Nanobody design against a bacterial YbaK domain protein

The target was a bacterial YbaK/aminoacyl-tRNA synthetase-associated domain-containing protein, and the sequence used may be a single domain of it. The site lay at its N-terminal end, where a helix leads through a short loop into a strand.

Target sequence: MTPQEQQVATHLASLGIPFTCYEHPPVSTAEEAEKYWAGIDAFHCKNLFLRNQKGDRHYLVIVKHLKRADLRAVADQIGDGRFSFASPERLMTHLGLTPGSVSPFGLINDADHGVRVVLDRDLKAATLVSFHPNINTATITLTWADFLRFLESCGNRVLYVTV

Starting nanobody: QVQLVESGGGLVQTGGSLRLSCAASGRTDHLAVMGWFRQAPGKEREFVSSIHWGNERTFYANSVKGRFTISRDNAKNTVYLQMNSLKAEDTAVYYCAAFHLRNRGFNIREGYLYWGQGTQVTVSS

Predicted starting complex, target first:
């Protein structure tokens, strides 16, 4: 296991959350990952790390990987001005992650709980969801209910939108 | 490669106490987390408590907070679950489980690879 994968797996184990981890070559996009996900029966997610126009608030938007996320529509529902992608520097500062490895498990690194989590309402239909364990050489699956338990343990604000 | 043996189960009255033990042997050099799970007849196995092997940080299911305490022996490789104020709902087979850092690959079982055989706890009114 890589150090990032080990941190995530140990954290989930400490919460009593069951998971399955699949190792694969590095992937940087949902499209690259799709060929490795074909045999995994889960809602495969993509994770967009965004900021408001002022740059003082950050949002982790989670949607199914094939869904097109309209950032204007998401921002209108949130009401915190226009959104843009946060820089790699902001991603590292807040979540301890690099581009291509964006994951809600980066919330383990958000000591101030300042990142706001934005969930697409469609995800509520999932039995299993999948995410990188903070590294793009693996994919973890867990139940939707257990993912919500993970989010509760992090303490970050969680919002729902229609994407 | 890791063997886990539970002991200390039994029959107890409501409001009573029991102490479960789990002894780990074999390749214990990379244990990261040890935990307790339980399964009542006809129900899914559920998380009870865990302890991080290095820093001894503990976690508890909401249903047992304030009543159960997980701890480890300073000589290491043994984990305890002190169960106080027992209720009928606590009746279950209790399993010790271990998360090992060298557990790689496509492990389909909950991330915990190693499980004990279980010990029965029965709480009667």
């Amino acid at each position: 296991m890589t150090p990032q994968e080990q941190q995530v797996a140990t954290h989930l184990a400490s919460l009593g959350i069951p998971f399955t981890c699949y190792e694969h070559p590095p992937v940087s996009t949902a499209e690259e990952a799709e060929k490795y996900w074909a045999g995994i029966d889960a809602f495969h997610c993509k994770n967009l790390f965004l900021r408001n126009q002022k740059g003082d608030r950050h949002y982790l938007v989670i949607v199914k990987h094939l869904k097109r996320a309209d950032l204007r529509a998401v921002a209108d529902q949130i009401g915190d001005g226009r959104f843009s992608f946060a820089s790699p520097e902001r991603l590292m500062t807040h979540l301890g992650l690099t581009p291509g490895s964006v994951s809600p498990f980066g919330l383990i690194n958000d000591a101030d709980h300042g990142v706001r989590v934005v969930l697409d309402r469609d995800l509520k239909a999932a039995t299993l969801v999948s995410f990188h364990p903070n590294i793009n050489t693996a994919t973890i699956t867990l139940t939707w209910a257990d993912f919500l338990r993970f989010l509760e343990s992090c303490g970050n604000r969680v919002l729902y939108v229609t994407v | 490669q890791v063997q886990l043996v539970e002991s200390g189960g039994g029959l107890v009255q409501t409001g009573g106490s029991l102490r479960l033990s789990c002894a780990a042997s074999g390749r214990t050099d990379h244990l990261a987390v040890m935990g307790w799970f339980r399964q009542a007849p006809g129900k899914e196995r559920e998380f009870v408590s865990s302890i991080h092997w290095g820093n001894e940080r503990t976690f508890y299911a909401n249903s047992v907070k304030g009543r159960f305490t997980i701890s480890r022996d300073n000589a290491k490789n043994t984990v305890y679950l002190q169960m106080n104020s027992l209720k009928a709902e606590d009746t279950a087979v209790y399993y010790c489980a271990a998360f090992h850092l060298r557990n790689r690959g496509f492990n389909i079982r909950e991330g915990y690879l190693y499980w004990g055989q279980g010990t029965q706890v029965t709480v009667s009114s």

Residues are numbered sequentially along each chain, not by an antibody scheme. Every structure and every effect on binding described here was a computational prediction, not a measurement.

In the starting model, the nanobody's F99 and L101 in CDR3 and V33 in CDR1 rested on the target helix. Its F59 in CDR2 and framework F47 covered the helix end and the loop, while its S50 and Y112 hydrogen-bonded to the helix backbone. Each variant was made by swapping nanobody residues in the reference, meaning the leading design at that point, and was compared with it.

Variant 1. F99V, G111Y and Y112W, all in CDR3, together came out far behind in the prediction. F99 had lain across the target's A9, T10, A13 and F19, G111 had grazed the target's F19, and Y112 had touched A13 and hydrogen-bonded to its backbone. The variant could not be placed reliably on the target. It lost a ring at one position and gained bulk at two others, so no single swap could be blamed. The starting design remained the reference.

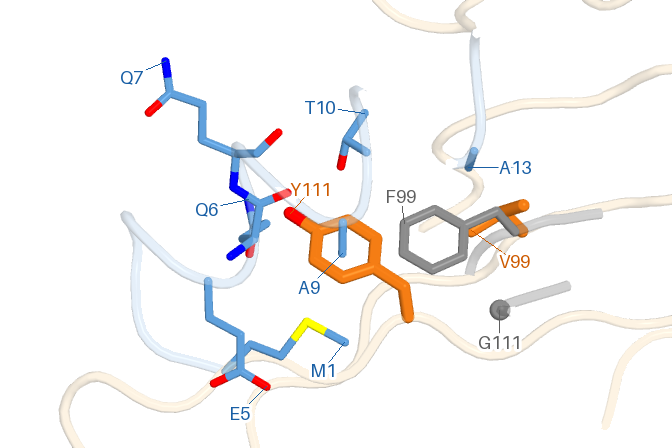
F99V and G111Y laid onto the earlier pose near target A9, T10 and A13, with old side chains gray, new ones orange and target residues blue. Here and below, any dashes link polar atoms that lie close in one sampled model; the text follows the consensus of the predictions, so the two can differ.

Variant 2. F99G alone was predicted to bind far more weakly and was dropped. Glycine left no side chain to cover the target's A9, T10, A13 and F19, and no dependable binding arrangement emerged. Small helix residues beside an aromatic ring make a good bed for phenylalanine, which suggested that F99 was a hydrophobic anchor.

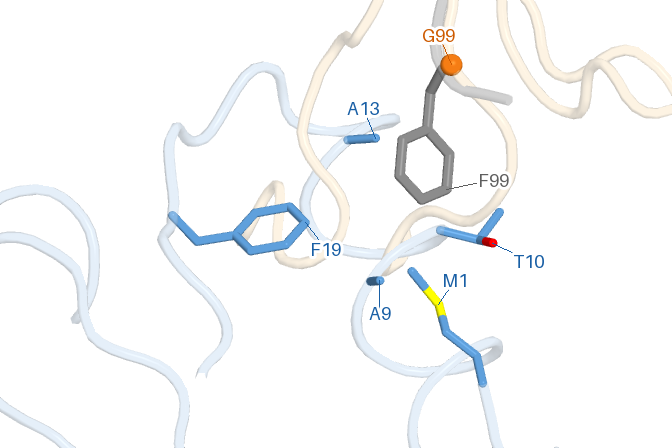
F99G laid onto the earlier pose, with target A9, T10, A13 and F19.

Variant 3. With I108T in CDR3, the design scored below the reference and was not kept. Isoleucine had only brushed the target's T20, whereas threonine settled against the target's Y22. The new contact brought no net benefit, perhaps because a small polar side chain made a poor partner for the aromatic ring.

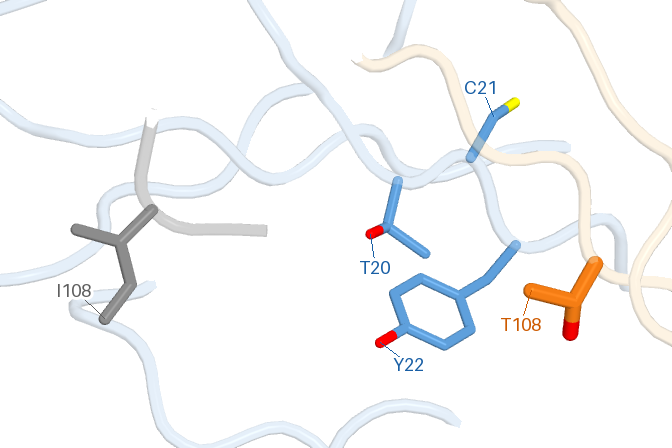
I108T near target T20, C21 and Y22, with the old binder laid onto the new pose.

Variant 4. L113A, near the end of CDR3, came out ahead in the prediction and became the reference. Neither leucine nor alanine made lasting contact with the target, so the contacts did not explain the gain. An indirect effect on how the loop sat was one possibility.

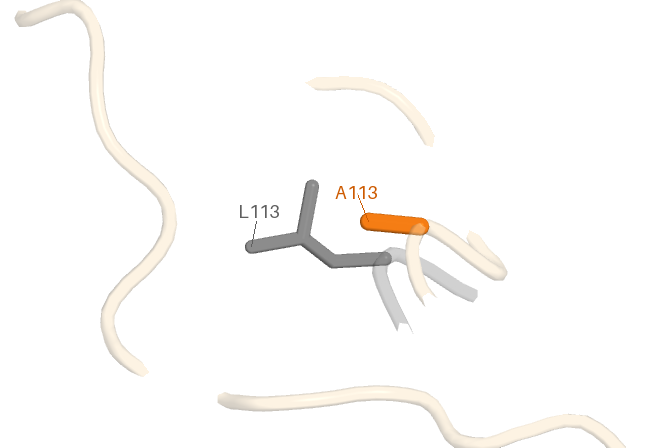
L113A, with no target residue close enough to be drawn.

Variant 5. Y112E scored far below the new reference and was discarded. The tyrosine had rested against the target's A13 and G16 and hydrogen-bonded to the A13 backbone. With glutamate, the model found no convincing complex. The exposed carbonyls at the end of a helix welcome hydrogen-bond donors, so a negative side chain with no donor and no ring was probably a poor match.

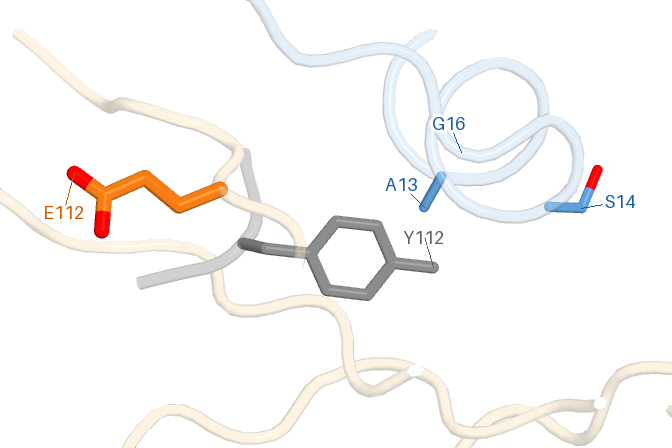
Y112E beside target A13, S14 and G16.

Variant 6. Y112M, at the same position, also fell far behind in the prediction and was set aside. Methionine kept no consistent hold on the target, and the hydrogen bond to A13 was gone. Elsewhere, the nanobody's F47, F59 and F99 lost touch with target G16, L15 and A9, respectively. New contacts from F99 to target G16, L101 to target F19 and N107 to the target's E23 backbone did not compensate. Since an uncharged, hydrophobic replacement also fared badly, the position seemed to need tyrosine's ring, its hydroxyl or both.

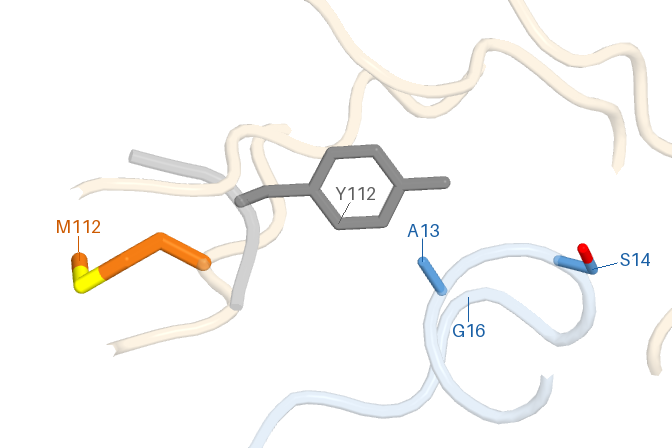
Y112M beside target A13, S14 and G16.

Variant 7. N107R in CDR3 left the prediction essentially unchanged, and asparagine stayed. N107 had formed a backbone-to-backbone hydrogen bond with the target's E23. Arginine made only glancing contact with target C21 and E23. Although it brought a positive charge near a glutamate, no salt bridge appeared.

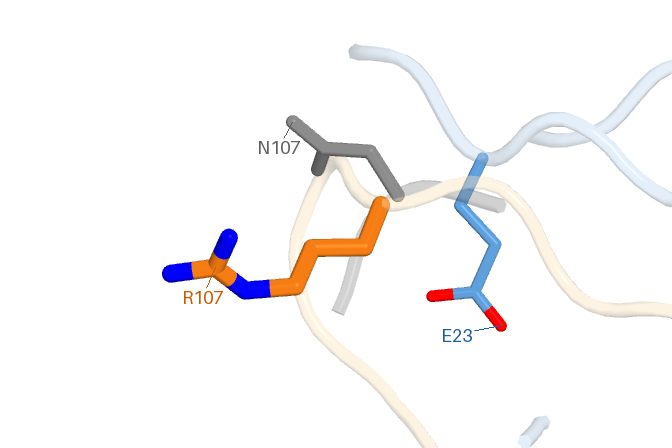
N107R beside target E23.

Variant 8. The CDR3 swap R109D was predicted to bind more weakly and was not retained. Arginine had leaned on the target's M1, paired its backbone with that of C21 and formed a salt bridge with E23. Aspartate did none of this and merely skimmed target F19 and T20. The nanobody's N107 also lost its backbone bond to E23, while I108 came away from target Y22 and F99 from target T10. A short acidic side chain near E23 may have been repelled, loosening the loop from the strand.

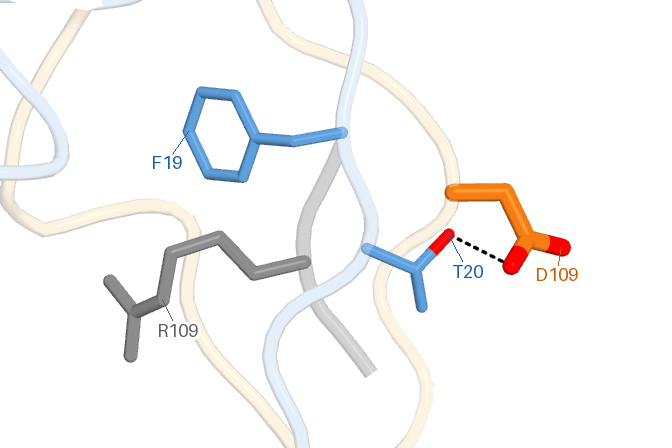
R109D near target F19 and T20, with the old binder laid onto the new pose.

Variant 9. Combining S50K in CDR2 with F106N and Y112M in CDR3 gave a design that scored far below the reference and was dropped. S50 had sat against the target's S14 and hydrogen-bonded to its backbone, F106 had just reached target E23, and Y112 had held target A13 and G16. No trustworthy placement was found for the variant. Y112M had already been costly alone, so the result said little about the other two swaps.

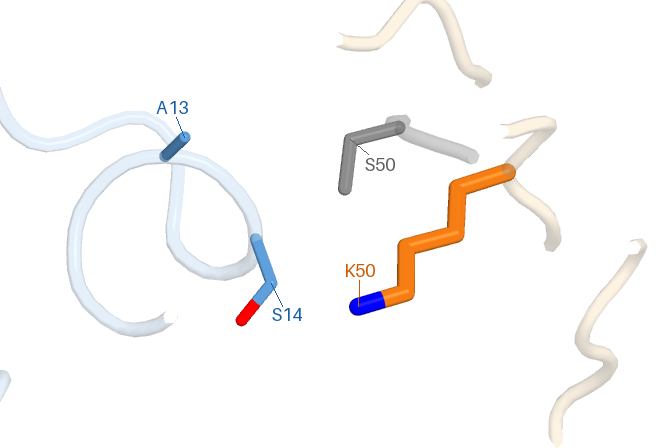
S50K beside target A13 and S14.

Variant 10. F106S by itself was predicted to bind more tightly, and it took over as the reference. Phenylalanine had made only marginal contact with the target's E23, and serine had no persistent target contact. The neighboring N107, however, now lay against E23 and added a side-chain hydrogen bond to its backbone. Removing a bulky ring that did little at the interface may have let the loop settle closer to the strand.

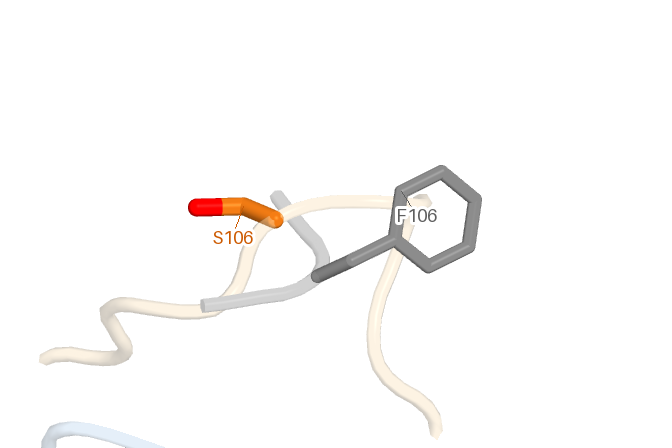
F106S, with no target residue near enough to be shown.

Variant 11. S50D put the design far behind in the prediction, so serine was kept. The serine had fitted against the target's S14 and hydrogen-bonded to its backbone, whereas the aspartate variant had no reliable bound position. A carboxylate is larger than a hydroxyl and cannot donate a hydrogen bond to a carbonyl. As with Y112E, negative charge seemed unwelcome at this end of the helix.

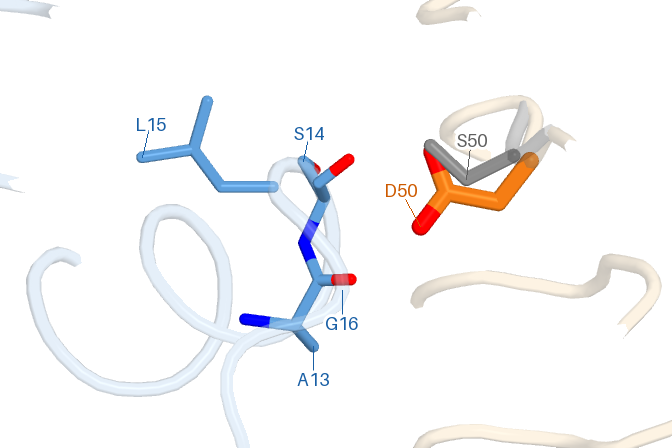
S50D laid onto the earlier pose, with target A13, S14, L15 and G16.

Variant 12. I108V, R109Y and G111S, made together in CDR3, scored above the reference and replaced it. Valine preserved isoleucine's contact with the target's Y22. Y109 kept arginine's contact with target M1 and its backbone pairing with C21, and it also lay against F19, C21 and E23 and hydrogen-bonded to E5. S111 retained glycine's backbone pairing with target F19, while adding contact with P18 and F19 and a side-chain hydrogen bond to the F19 backbone. The broader fit along the strand plausibly explained the gain, though the swaps could not be credited separately. A positive charge at position 109 was evidently not required.

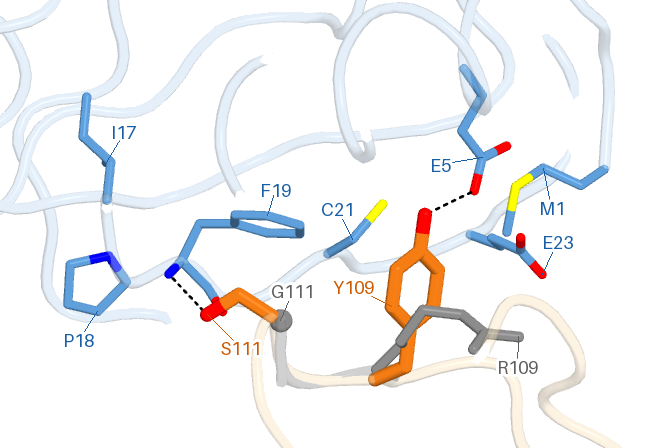
R109Y and G111S among target M1, E5, P18, F19, C21 and E23.

Variant 13. N107I came out behind in the prediction and was not adopted. Isoleucine maintained the backbone pairing with the target's E23, but lost asparagine's side-chain hydrogen bond and close contact with that residue. The amide therefore appeared to be useful. Arginine had been tolerated here earlier, but that reference had lacked these extra N107 contacts.

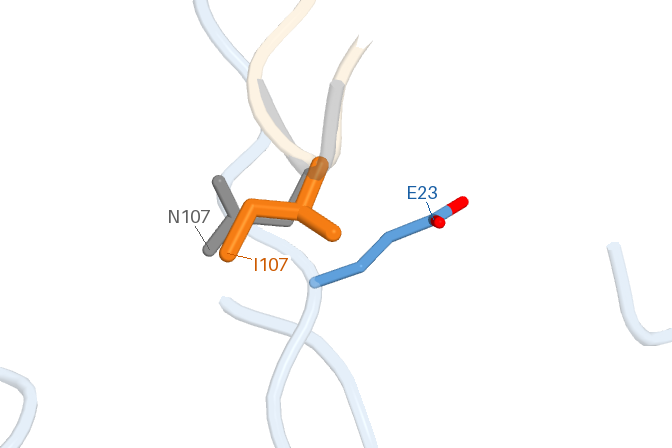
N107I beside target E23.

Variant 14. For V108L, predicted binding was weaker, and valine stayed. Leucine still touched the target's Y22 and also reached T20, but the nanobody's N107 lost its side-chain hydrogen bond to the E23 backbone. Valine and isoleucine branch close to the backbone and favor an extended chain, so leucine may have disturbed the alignment with the strand. Together with I108T, this pointed to a side chain that was both beta-branched and nonpolar.

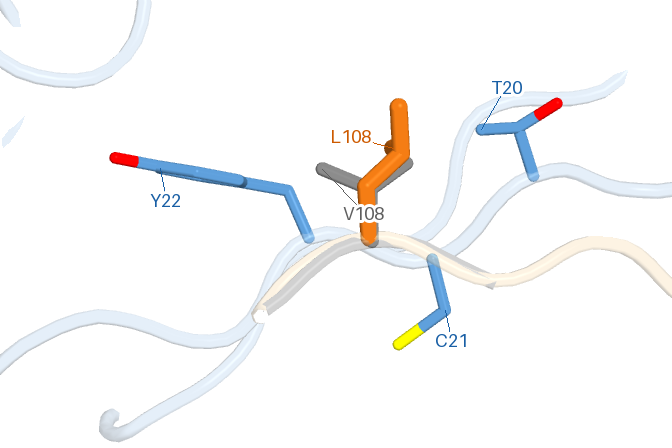
V108L beside target T20, C21 and Y22.

Variant 15. S111V scored far below the reference and was rejected. Valine kept the backbone pairing with the target's F19 and the contacts with P18 and F19, and it reached A13 as well. However, it could not make serine's side-chain hydrogen bond, and the nanobody's F99 lost contact with F19. Glycine had been workable without a hydroxyl, so crowding of the F99 anchor was probably part of the cost.

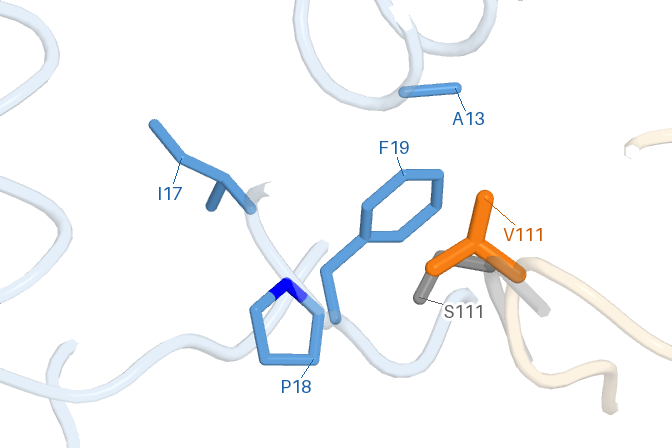
S111V among target A13, I17, P18 and F19.

Variant 16. F59Y in CDR2 came out level in the prediction, leaving the reference as it was. Tyrosine covered the target's S14 and L15 just as phenylalanine had, and the nanobody's L101 picked up a contact with target M1. The added hydroxyl formed no hydrogen bond with the target, suggesting that the ring did the work in both cases.

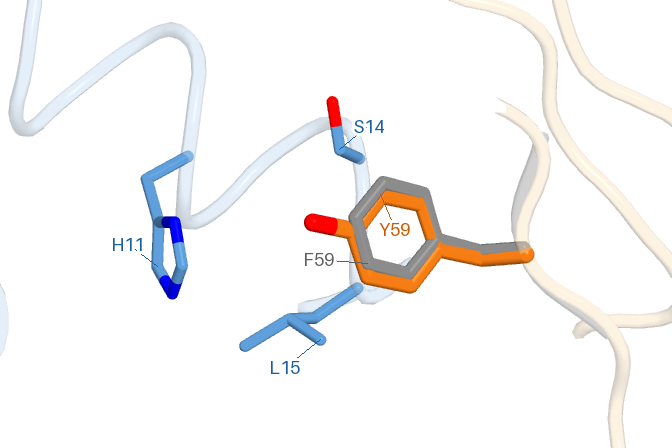
F59Y beside target H11, S14 and L15.

Variant 17. The CDR3 swaps H100D, Y109D and S111V together were predicted to bind far more weakly and were dropped. Position 100 had no regular target contact with either residue. D109 lost all of tyrosine's interactions, and V111 touched target A13 and F19 without hydrogen-bonding to F19. The nanobody shifted on the target, and N107 let go of E23, so the backbone pairing along the strand came undone. Aspartate at 109 and valine at 111 had each been unfavorable alone, which left the effect of H100D unknown.

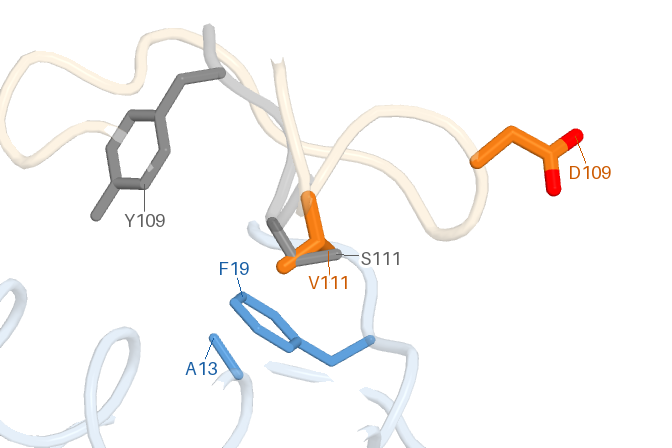
Y109D and S111V near target A13 and F19, with the old binder laid onto the new pose.

Variant 18. V33A in CDR1, F59V in CDR2 and L101R in CDR3 jointly finished far behind in the prediction and were not kept. V33 had rested on the target's A13, F59 on S14 and L15, and L101 on Q6. The variant yielded no credible complex. Shrinking two nonpolar side chains and putting a charge on a third probably stripped too much cover from the helix, but their separate effects were not tested.

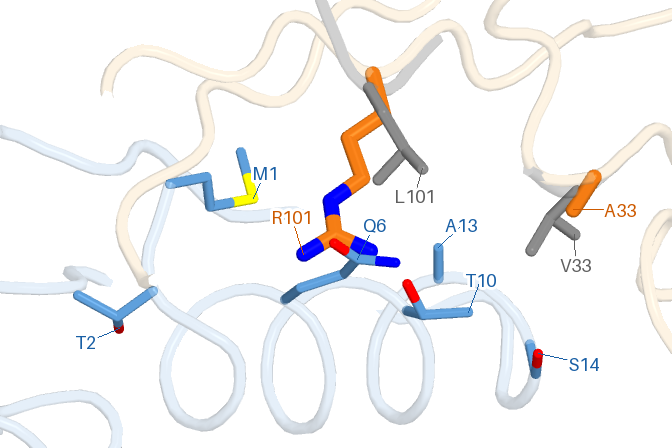
L101R and V33A laid onto the earlier pose, near target Q6, T10, A13 and S14.

The best design overall was variant 12, which carried F106S, I108V, R109Y, G111S and L113A, all in CDR3. It was predicted to bind far more tightly than the starting nanobody, and its interface was modelled with confidence.

Final nanobody: QVQLVESGGGLVQTGGSLRLSCAASGRTDHLAVMGWFRQAPGKEREFVSSIHWGNERTFYANSVKGRFTISRDNAKNTVYLQMNSLKAEDTAVYYCAAFHLRNRGSNVYESYAYWGQGTQVTVSS

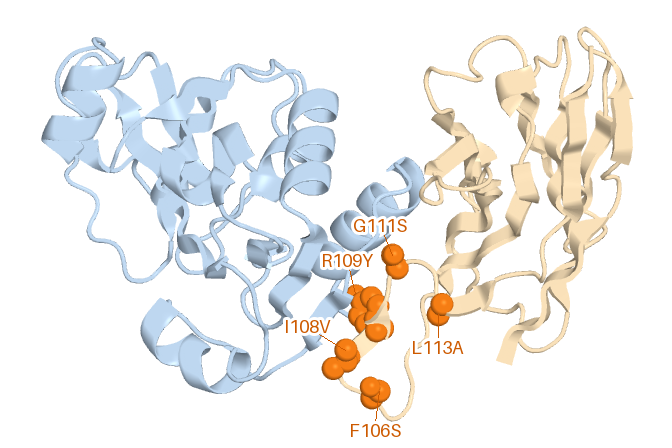
The whole final complex, with the target pale blue, the binder pale orange and side chains that differ from the start shown as orange spheres.

On the target helix, the predictions favored mostly nonpolar cover with well-placed hydrogen-bond donors. The nanobody's F99 supplied a large ring over target A9, T10, A13 and F19, while Y112 and the small S50 bonded to the backbone of target A13 and S14. Position 59 accepted either phenylalanine or tyrosine over target S14 and L15. The nanobody's V33, L101 and framework F37 and F47 completed the cover, though none was tested alone.

Along the target strand, the predictions favored backbone pairing from nanobody positions 107, 109 and 111 to target E23, C21 and F19. The preferred side chains were asparagine at 107, valine or isoleucine at 108, tyrosine at 109 and a small residue such as serine at 111, with the 108, 109 and 111 swaps gaining only as a tested set. Small residues also did better at 106 and 113, which made little or no target contact. The changes to avoid were acidic residues at 50, 109 or 112, loss of the ring at 99 or 112, isoleucine at 107, threonine or leucine at 108, and added bulk at 111.